The target was UPF0250 protein ENQ80_22410, from Gammaproteobacteria.

Target sequence: MSGPDESLLEFPTDLPIKVFGRNDSDFRAAVVSIIEKHYGGAYTLAEVESKKAAYVSLTVTVRAESRAQIDAVYRELVAHELILMAL

Starting minibinder sequence: GEKYIERAKEIIDILKNDEDINYEDKYYKFQKEVIEGAIELAEKKGDAASLVALKILQFFSKNATLSVEERAEEANKLLEELKKQ

In silico complex, binder last:
């Protein structure tokens, strides 16, 4: 597999980050808090619920300035107990 | 037991209904890396529901030309196969 220095992304880029968790306000607040720390208010948010609405996917589209910025936000997202996964 | 299967089905439902999940070619290599990393984390955590959903997502990423109906059919086949493990 190629190493981390073979990024194909050209910066700046709009990047959709998909975050999955339980459908409640604590999950949403956690996601927004982490995104705002790394990107401020410069993002858009969309959501999709599961059929029974027990889970939700949040799609946060950010303007990413570097691969390091992306890696930092993903690291924090996946470490949070309320976040099932970040894709 | 199928304790994790109901949770996996909920996650799969989101993935099947998310029209943006079929990523553009310019993001393909990045998203492939993210999916592989997420699978590794789910394995470390023992999160079987997430792992099942991620394996199905990985299948969709490799087969992006499938119709919605074809994706649903193949997702069900993969889910049944993973239950045997």
């Amino acid at each position: 597999m190629s190493g981390p220095d073979e990024s194909l992304l050209e910066f700046p880029t709009d990047l959709p980050i998909k975050v999955f968790g339980r459908n409640d306000s604590d999950f949403r607040a956690a996601v927004v808090s982490i995104i705002e720390k790394h990107y401020g208010g410069a993002y858009t948010l969309a959501e999709v619920e599961s059929k029974k609405a027990a889970y939700v996917s949040l799609t946060v589209t950010v303007r990413a300035e570097s691969r390091a910025q992306i890696d930092a936000v993903y690291r924090e997202l996946v470490a949070h107990e309320l976040i099932l996964m970040a894709l | 037991g199928e304790k994790y299967i109901e949770r996996a089905k909920e996650i799969i439902d989101i993935l099947k209904n998310d029209e943006d999940i079929n990523y553009e070619d310019k993001y393909y290599k990045f998203q492939k890396e993210v999916i592989e990393g997420a699978i590794e984390l789910a394995e470390k955590k023992g999160d079987a529901a997430s792992l099942v959903a991620l394996k199905i997502l990985q299948f969709f990423s490799k087969n992006a030309t499938l119709s919605v109906e074809e994706r649903a059919e193949e997702a069900n086949k993969l889910l049944e196969e993973l239950k045997k493990q």

Every structure and effect described here was predicted by computation rather than measured.

The first candidate, A8G/Y23E, made the predicted interaction weaker than that of the starting design, which remained the running best. The binder's Ala8, in helix 1, had made no consistent contact, and its loop residue Tyr23 had only grazed the target's Leu87. The candidate could not be placed reliably on the target. Glycine may have loosened the helix, or glutamate may have been unwelcome near a leucine, but the two effects could not be separated.

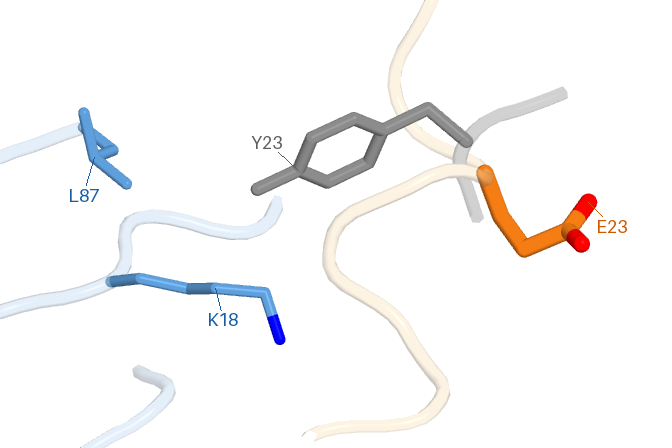
Y23E near the target's Lys18 and Leu87, with the old side chain gray, the new one orange and target residues blue. Throughout, dashed lines are the polar contacts of just the one model drawn; some don't hold up in repeat predictions, and the text doesn't count them.

Under E10G/F30L, modelled binding was preserved, and the running best stayed as it was. In helix 1, the binder's Glu10 had hydrogen-bonded to the target's Ser50 and rested against Ser50, Lys52 and Tyr55; glycine gave up nearly all of that. In helix 2, Phe30 had touched the target's Leu9, Leu15, Arg67, Ile70 and Tyr74, while leucine reached only Leu15 and Ile70. New contacts, including the binder's Ile11 against the target's Phe20, may have offset the losses.

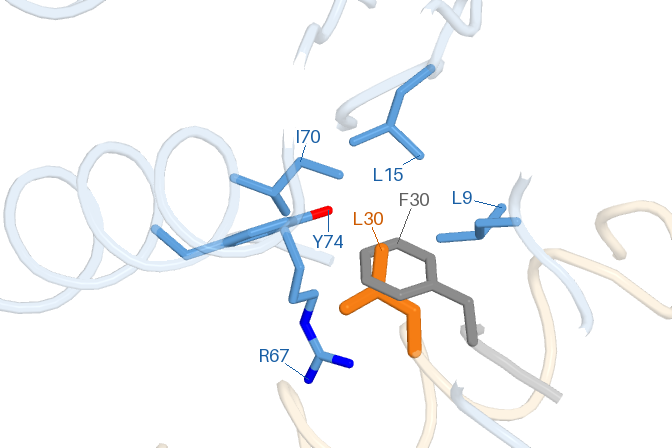
F30L among the target's Leu9, Leu15, Arg67, Ile70 and Tyr74.

Once I14T/L54V was in the sequence, expected affinity was far lower, and the pair was dropped. The binder's Ile14, in helix 1, had nestled among the target's Phe20, Val48, Ser50, Tyr55 and Val56, and Leu54, in helix 3, had met the target's Met85. No dependable binding arrangement emerged afterward. Both substitutions removed hydrophobic bulk, and threonine added a hydroxyl in largely nonpolar surroundings, so either could have been responsible.

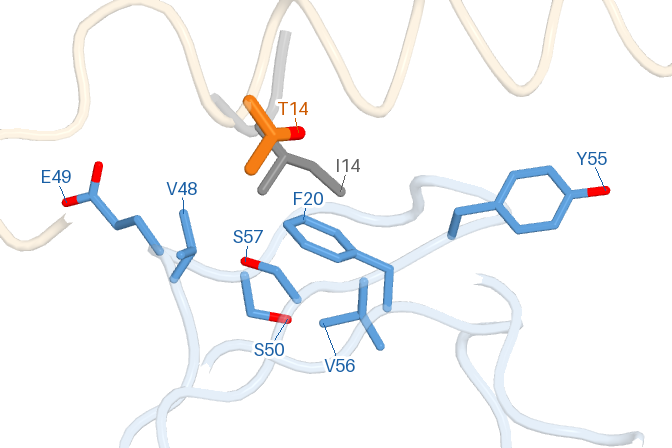
I14T with the target's Phe20, Val48, Ser50, Tyr55 and Val56.

Predicted affinity following A38Q turned out far higher, making this candidate the running best. Alanine at this helix 2 position had no lasting contact with the target. The longer glutamine reached the target's Val78 and Ala86 and hydrogen-bonded to the Ala86 backbone. As the only substitution, it could take the credit, probably because its amide supplied a partner for a backbone group on a target strand while the rest of the side chain added packing.

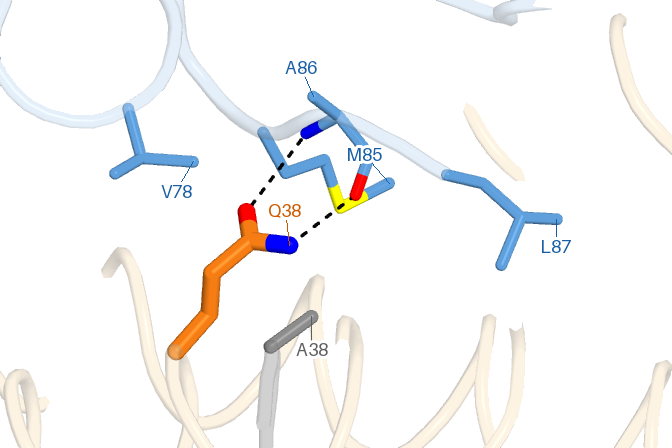
A38Q beside the target's Val78, Met85, Ala86 and Leu87.

G37K/S50R was flagged by the prediction as probably tighter than the running best, and both substitutions were carried forward. Position 37, in binder helix 2, made no regular contact as either glycine or lysine. In helix 3, the binder's Ser50 had only brushed the target's Leu84, whereas arginine lay against it and hydrogen-bonded to the backbones of Ile83 and Leu84. A long hydrogen-bond donor reaching the target's backbone seemed the likelier explanation, although arginine was not tested alone.

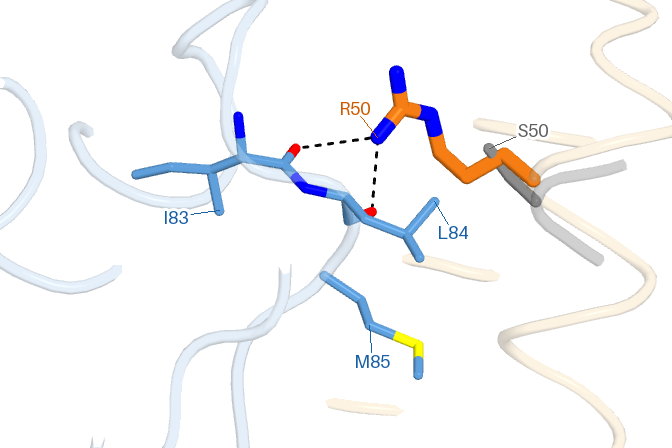
S50R beside the target's Ile83, Leu84 and Met85.

Relative to the running best, E10Q/A49E weakened the computed interaction and was set aside. The binder's Gln10 kept contact with the target's Tyr55 but lost Ser50 and Lys52, and the binder's Asp13 also lost packing against that loop. Position 49, in helix 3, had no stable target contact before or after. A looser hold on the loop may have mattered, but glycine at position 10 had been tolerated, so an indirect effect of the new charge at 49 was also plausible.

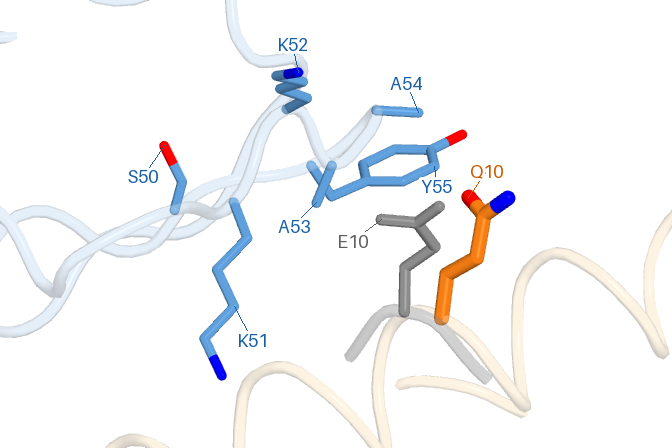
E10Q along the target's stretch from Ser50 to Tyr55.

Predicted binding under I14M/R50P was severely impaired, and neither substitution was kept. The binder's Met14 retained only the target's Phe20 and Tyr55 from isoleucine's cluster, while Pro50 lost arginine's backbone hydrogen bonds. The binder also shifted on the target, and its Glu10 let go of the target's Ser50. Flexible methionine may have fitted less snugly, and proline may have distorted helix 3 as well as removing an anchor.

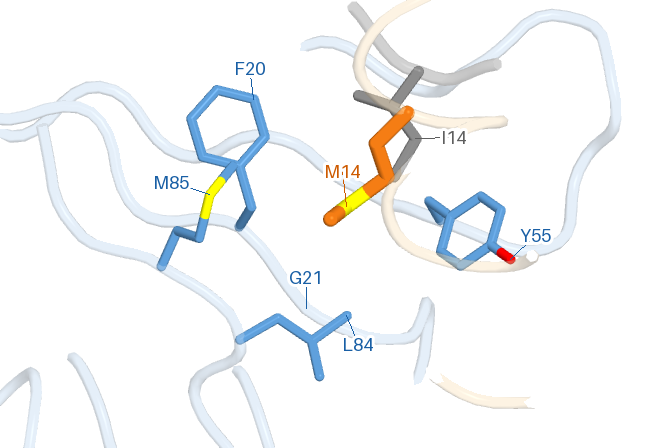
I14M near the target's Phe20, Gly21, Tyr55, Leu84 and Met85, with the old binder laid onto the new pose.

With I11L/I35F in the sequence, modelled affinity was far lower, so the running best stood. In helix 1, the binder's Ile11 had touched the target's Leu84 and Met85, and leucine touched Phe20 and Met85 instead. In helix 2, position 35 met the target's Leu87 with either side chain. Elsewhere, the binder's Gln38 lost the target's Met85, and its Leu57 lost the target's Phe20. These modest changes did not fully explain so large a drop, though the new shapes may have disturbed packing between the helices.

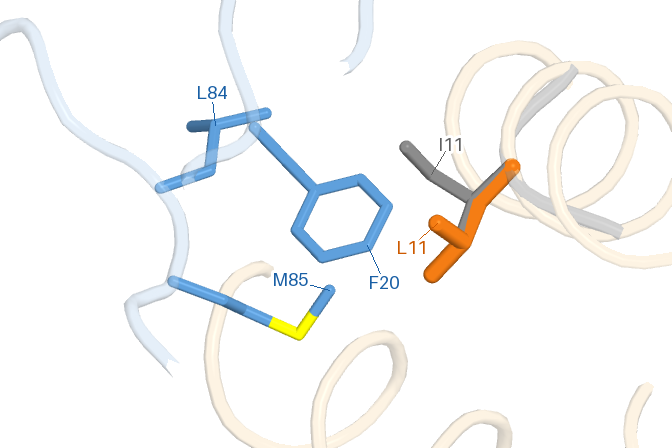
I11L against the target's Phe20, Leu84 and Met85.

Computed affinity following Y27I/Q31R turned out higher, and this helix 2 pair joined the running best. The binder's Ile27 kept tyrosine's contacts with the target's Leu15 and Pro16 but gave up Leu9 and a hydrogen bond to the Asp14 backbone. Arg31 still leaned on the target's Leu87, as glutamine had, and added a hydrogen bond to the Pro16 backbone. It also brought a positive charge close to the target's Lys18, but that lysine gained a salt bridge with the binder's Asp20. The new polar interactions plausibly outweighed the repulsion.

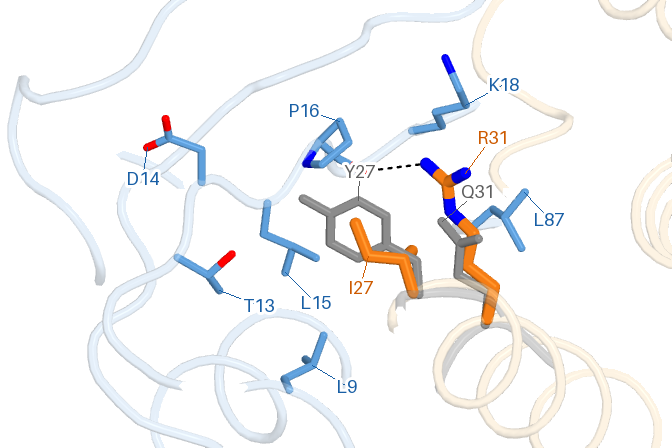
Y27I/Q31R with the target's Leu9, Asp14, Leu15, Pro16, Lys18 and Leu87.

The prediction marked K26E as probably looser than the running best, and lysine stayed. The binder's Lys26, in helix 2, had rested against the target's Leu8, which glutamate hardly reached. Lysine's long hydrocarbon stem may have suited the leucine better than a shorter side chain ending in a carboxylate. Contacts were also gained and lost farther away, so the cause may not have been purely local.

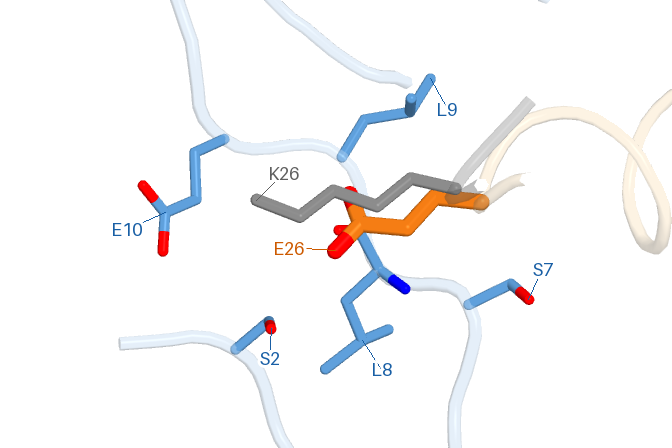
K26E near the target's Ser2, Ser7, Leu8, Leu9 and Glu10.

Compared with the running best, K29R made the predicted interaction neither stronger nor weaker, and it was not adopted. The binder's Lys29, also in helix 2, had no persistent partner, and arginine merely skimmed the target's Asp5, Glu6 and Leu8. Exchanging one positive side chain for another at the edge of the interface apparently offered little, even with acidic residues nearby.

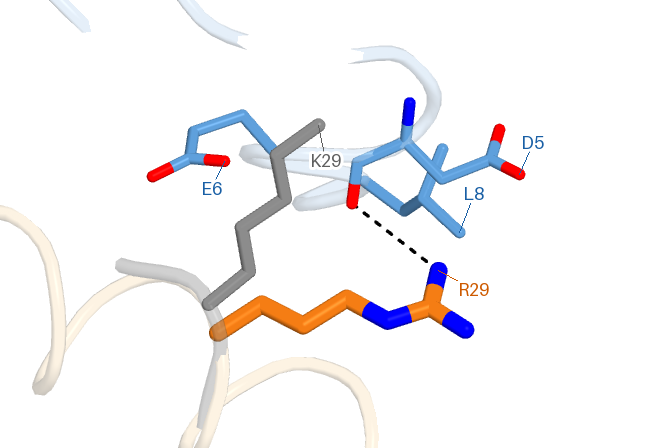
K29R near the target's Asp5, Glu6 and Leu8.

Modelled binding under R7M/E10Q was preserved, leaving the running best in place. In helix 1, methionine covered the target's Tyr55 and Leu84 just as the binder's Arg7 had, suggesting that packing mattered more there than charge. This time the binder's Gln10 kept the hydrogen bond to the target's Ser50 and added one to the Ala54 backbone, while losing Lys52. Position 10 therefore did not seem to need a negative charge.

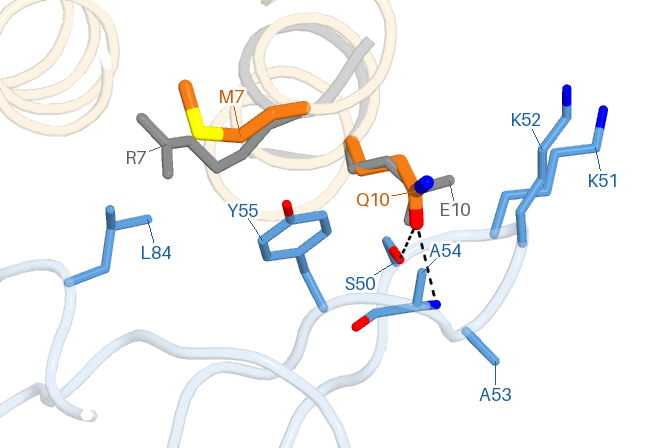
R7M/E10Q with the target's Ser50 through Tyr55 and Leu84.

Once E10P/F30I was introduced, expected affinity was far lower, and the candidate was discarded. The binder's Ile30 maintained phenylalanine's contacts with the target's Arg67, Ile70 and Tyr74 and added Leu9. Pro10 held only the target's Tyr55, and its helix 1 neighbors Arg7 and Asp13 lost packing too. Proline lacks the backbone hydrogen that a helix uses for bonding, making it the stronger suspect, though neither substitution was isolated.

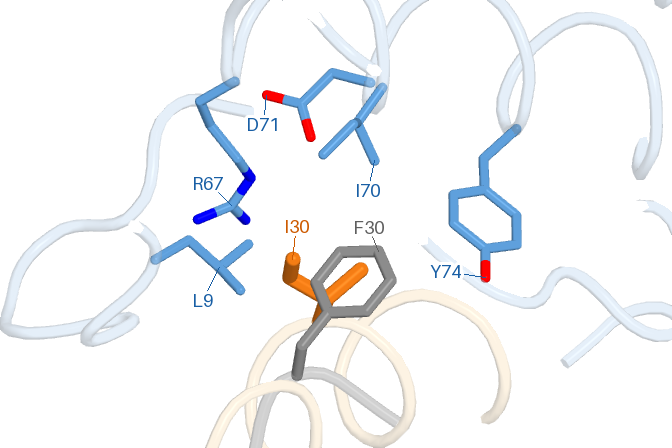
F30I among the target's Leu9, Arg67, Ile70, Asp71 and Tyr74.

Predicted affinity after E10L/I14F came out far lower, and the pair was not retained. The binder's Leu10 touched only the target's Tyr55, with no side-chain group to hydrogen-bond to Ser50. Phe14 kept only the target's Val56 from the cluster that isoleucine had contacted. The aromatic ring was perhaps too bulky for that space, illustrating how a larger hydrophobic residue can end up touching less.

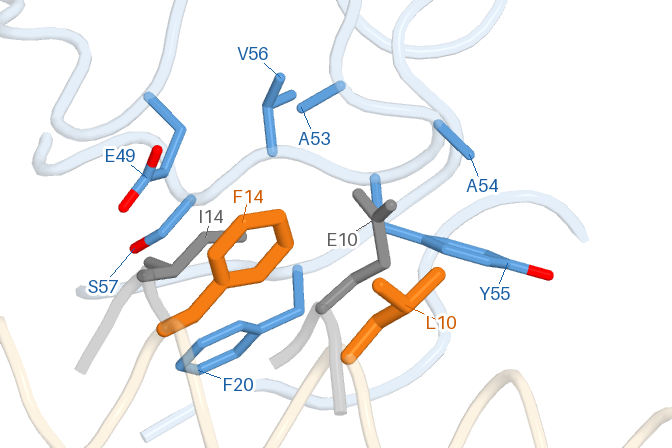
E10L/I14F with the target's Phe20, Glu49 and Ala53 through Ser57.

R31Q/L57M was flagged as probably looser in the prediction, and the running best was unchanged. Returning binder position 31 to glutamine preserved contact with the target's Leu87 but removed the hydrogen bond to the Pro16 backbone. The salt bridge from the binder's Asp20 to the target's Lys18 also disappeared. In helix 3, Met57 met the target's Phe20, Met85 and Leu87 just as leucine had. That pointed toward the loss of arginine, without excluding a poorer fit for methionine.

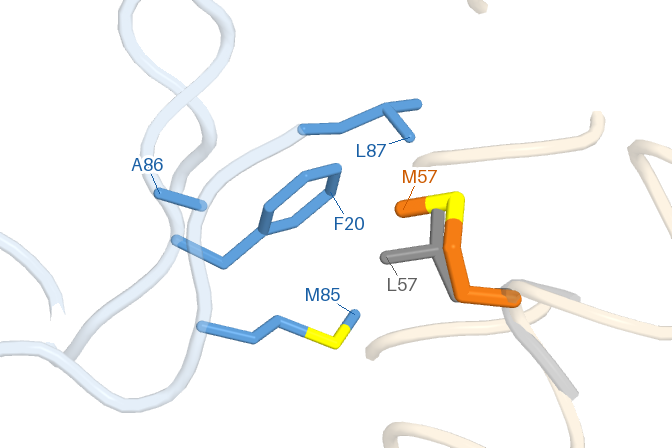
L57M against the target's Phe20, Met85, Ala86 and Leu87.

Against the running best, E10R/Q38L made the computed interaction far weaker and was rejected. The complex was too uncertain for new contacts to be read. Leucine could not have reproduced the hydrogen bond from the binder's Gln38 side chain to the target's Ala86 backbone, and arginine put a positive charge where Glu10 had lain against the target's Lys52. Either could have hurt, although the earlier gain from A38Q made the missing glutamine a likely contributor.

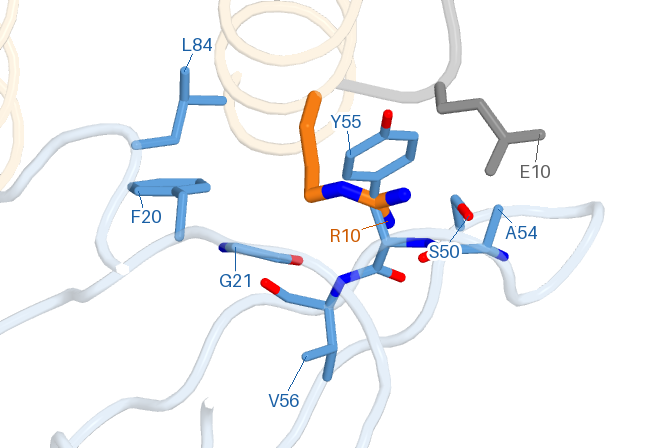
E10R laid onto the earlier design's pose, near the target's Phe20, Ser50, Ala54, Tyr55 and Leu84.

Under R7S/F30N, predicted binding was impaired, and neither substitution was carried forward. The binder's Ser7 still touched the target's Tyr55 but no longer reached Leu84. Asn30 made only glancing contacts where phenylalanine had sat against the target's Arg67, Ile70 and Tyr74. Since leucine had been tolerated at position 30, asparagine's polarity may have mattered more than its size, though the shorter side chain at 7 could also have contributed.

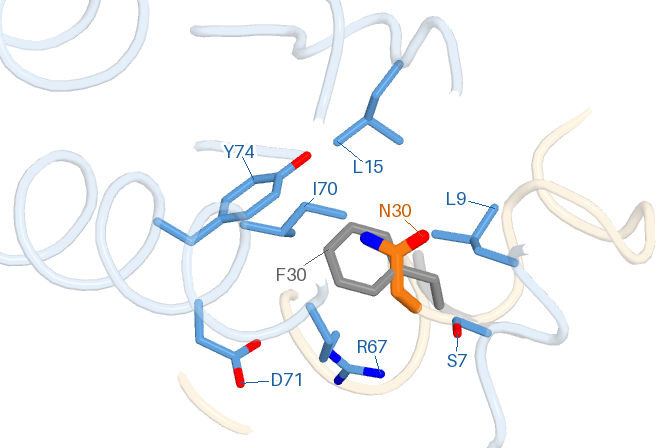
F30N among the target's Leu9, Leu15, Arg67, Ile70 and Tyr74.

The best design overall was the one established by Y27I/Q31R, which also carried A38Q and G37K/S50R. It was predicted to bind far better than the starting design, with a confidently modelled interface.

Final sequence: GEKYIERAKEIIDILKNDEDINYEDKIYKFRKEVIEKQIELAEKKGDAARLVALKILQFFSKNATLSVEERAEEANKLLEELKKQ

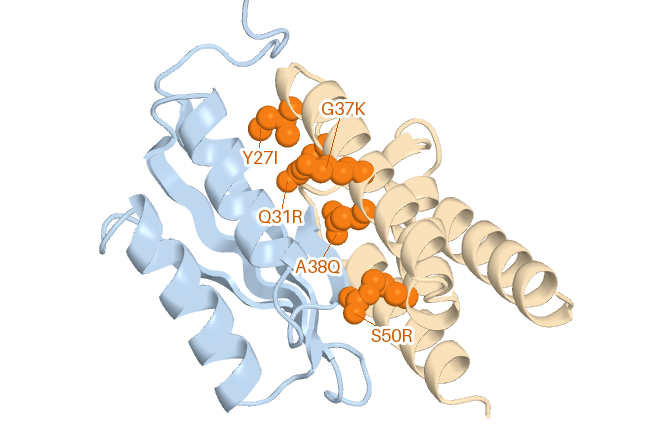
The whole final complex, with the target pale blue, the binder pale orange and side chains that differ from the start as orange spheres.

For this target, the predictions favored a closely fitted hydrophobic center. The binder's Ile14 sat among the target's Phe20, Val48, Tyr55 and Val56, while its Ile11, Ile35, Leu54 and Leu57 covered the target's strand from Leu84 to Leu87. Every candidate that altered these residues fared worse, although always with two substitutions at once. Binder position 30 appeared to suit a nonpolar side chain facing the target's Ile70, and position 26 did better with lysine than glutamate beside the target's Leu8.

Around that center, the predictions favored long polar side chains that reached the target's backbone. The clearest case was the binder's Gln38, bonded to the target's Ala86. Paired substitutions also supported Arg50, bonded to the target's Ile83 and Leu84, and Arg31, bonded to the target's Pro16, with the binder's Asp18 and Asp20 pairing with the target's nearby Lys18. Binder positions 7, 10 and 29 allowed some variation. The predictions argued against putting proline in the helices, reshaping the hydrophobic center, making position 30 small and polar, or giving up the hydrogen bonds from positions 31, 38 and 50.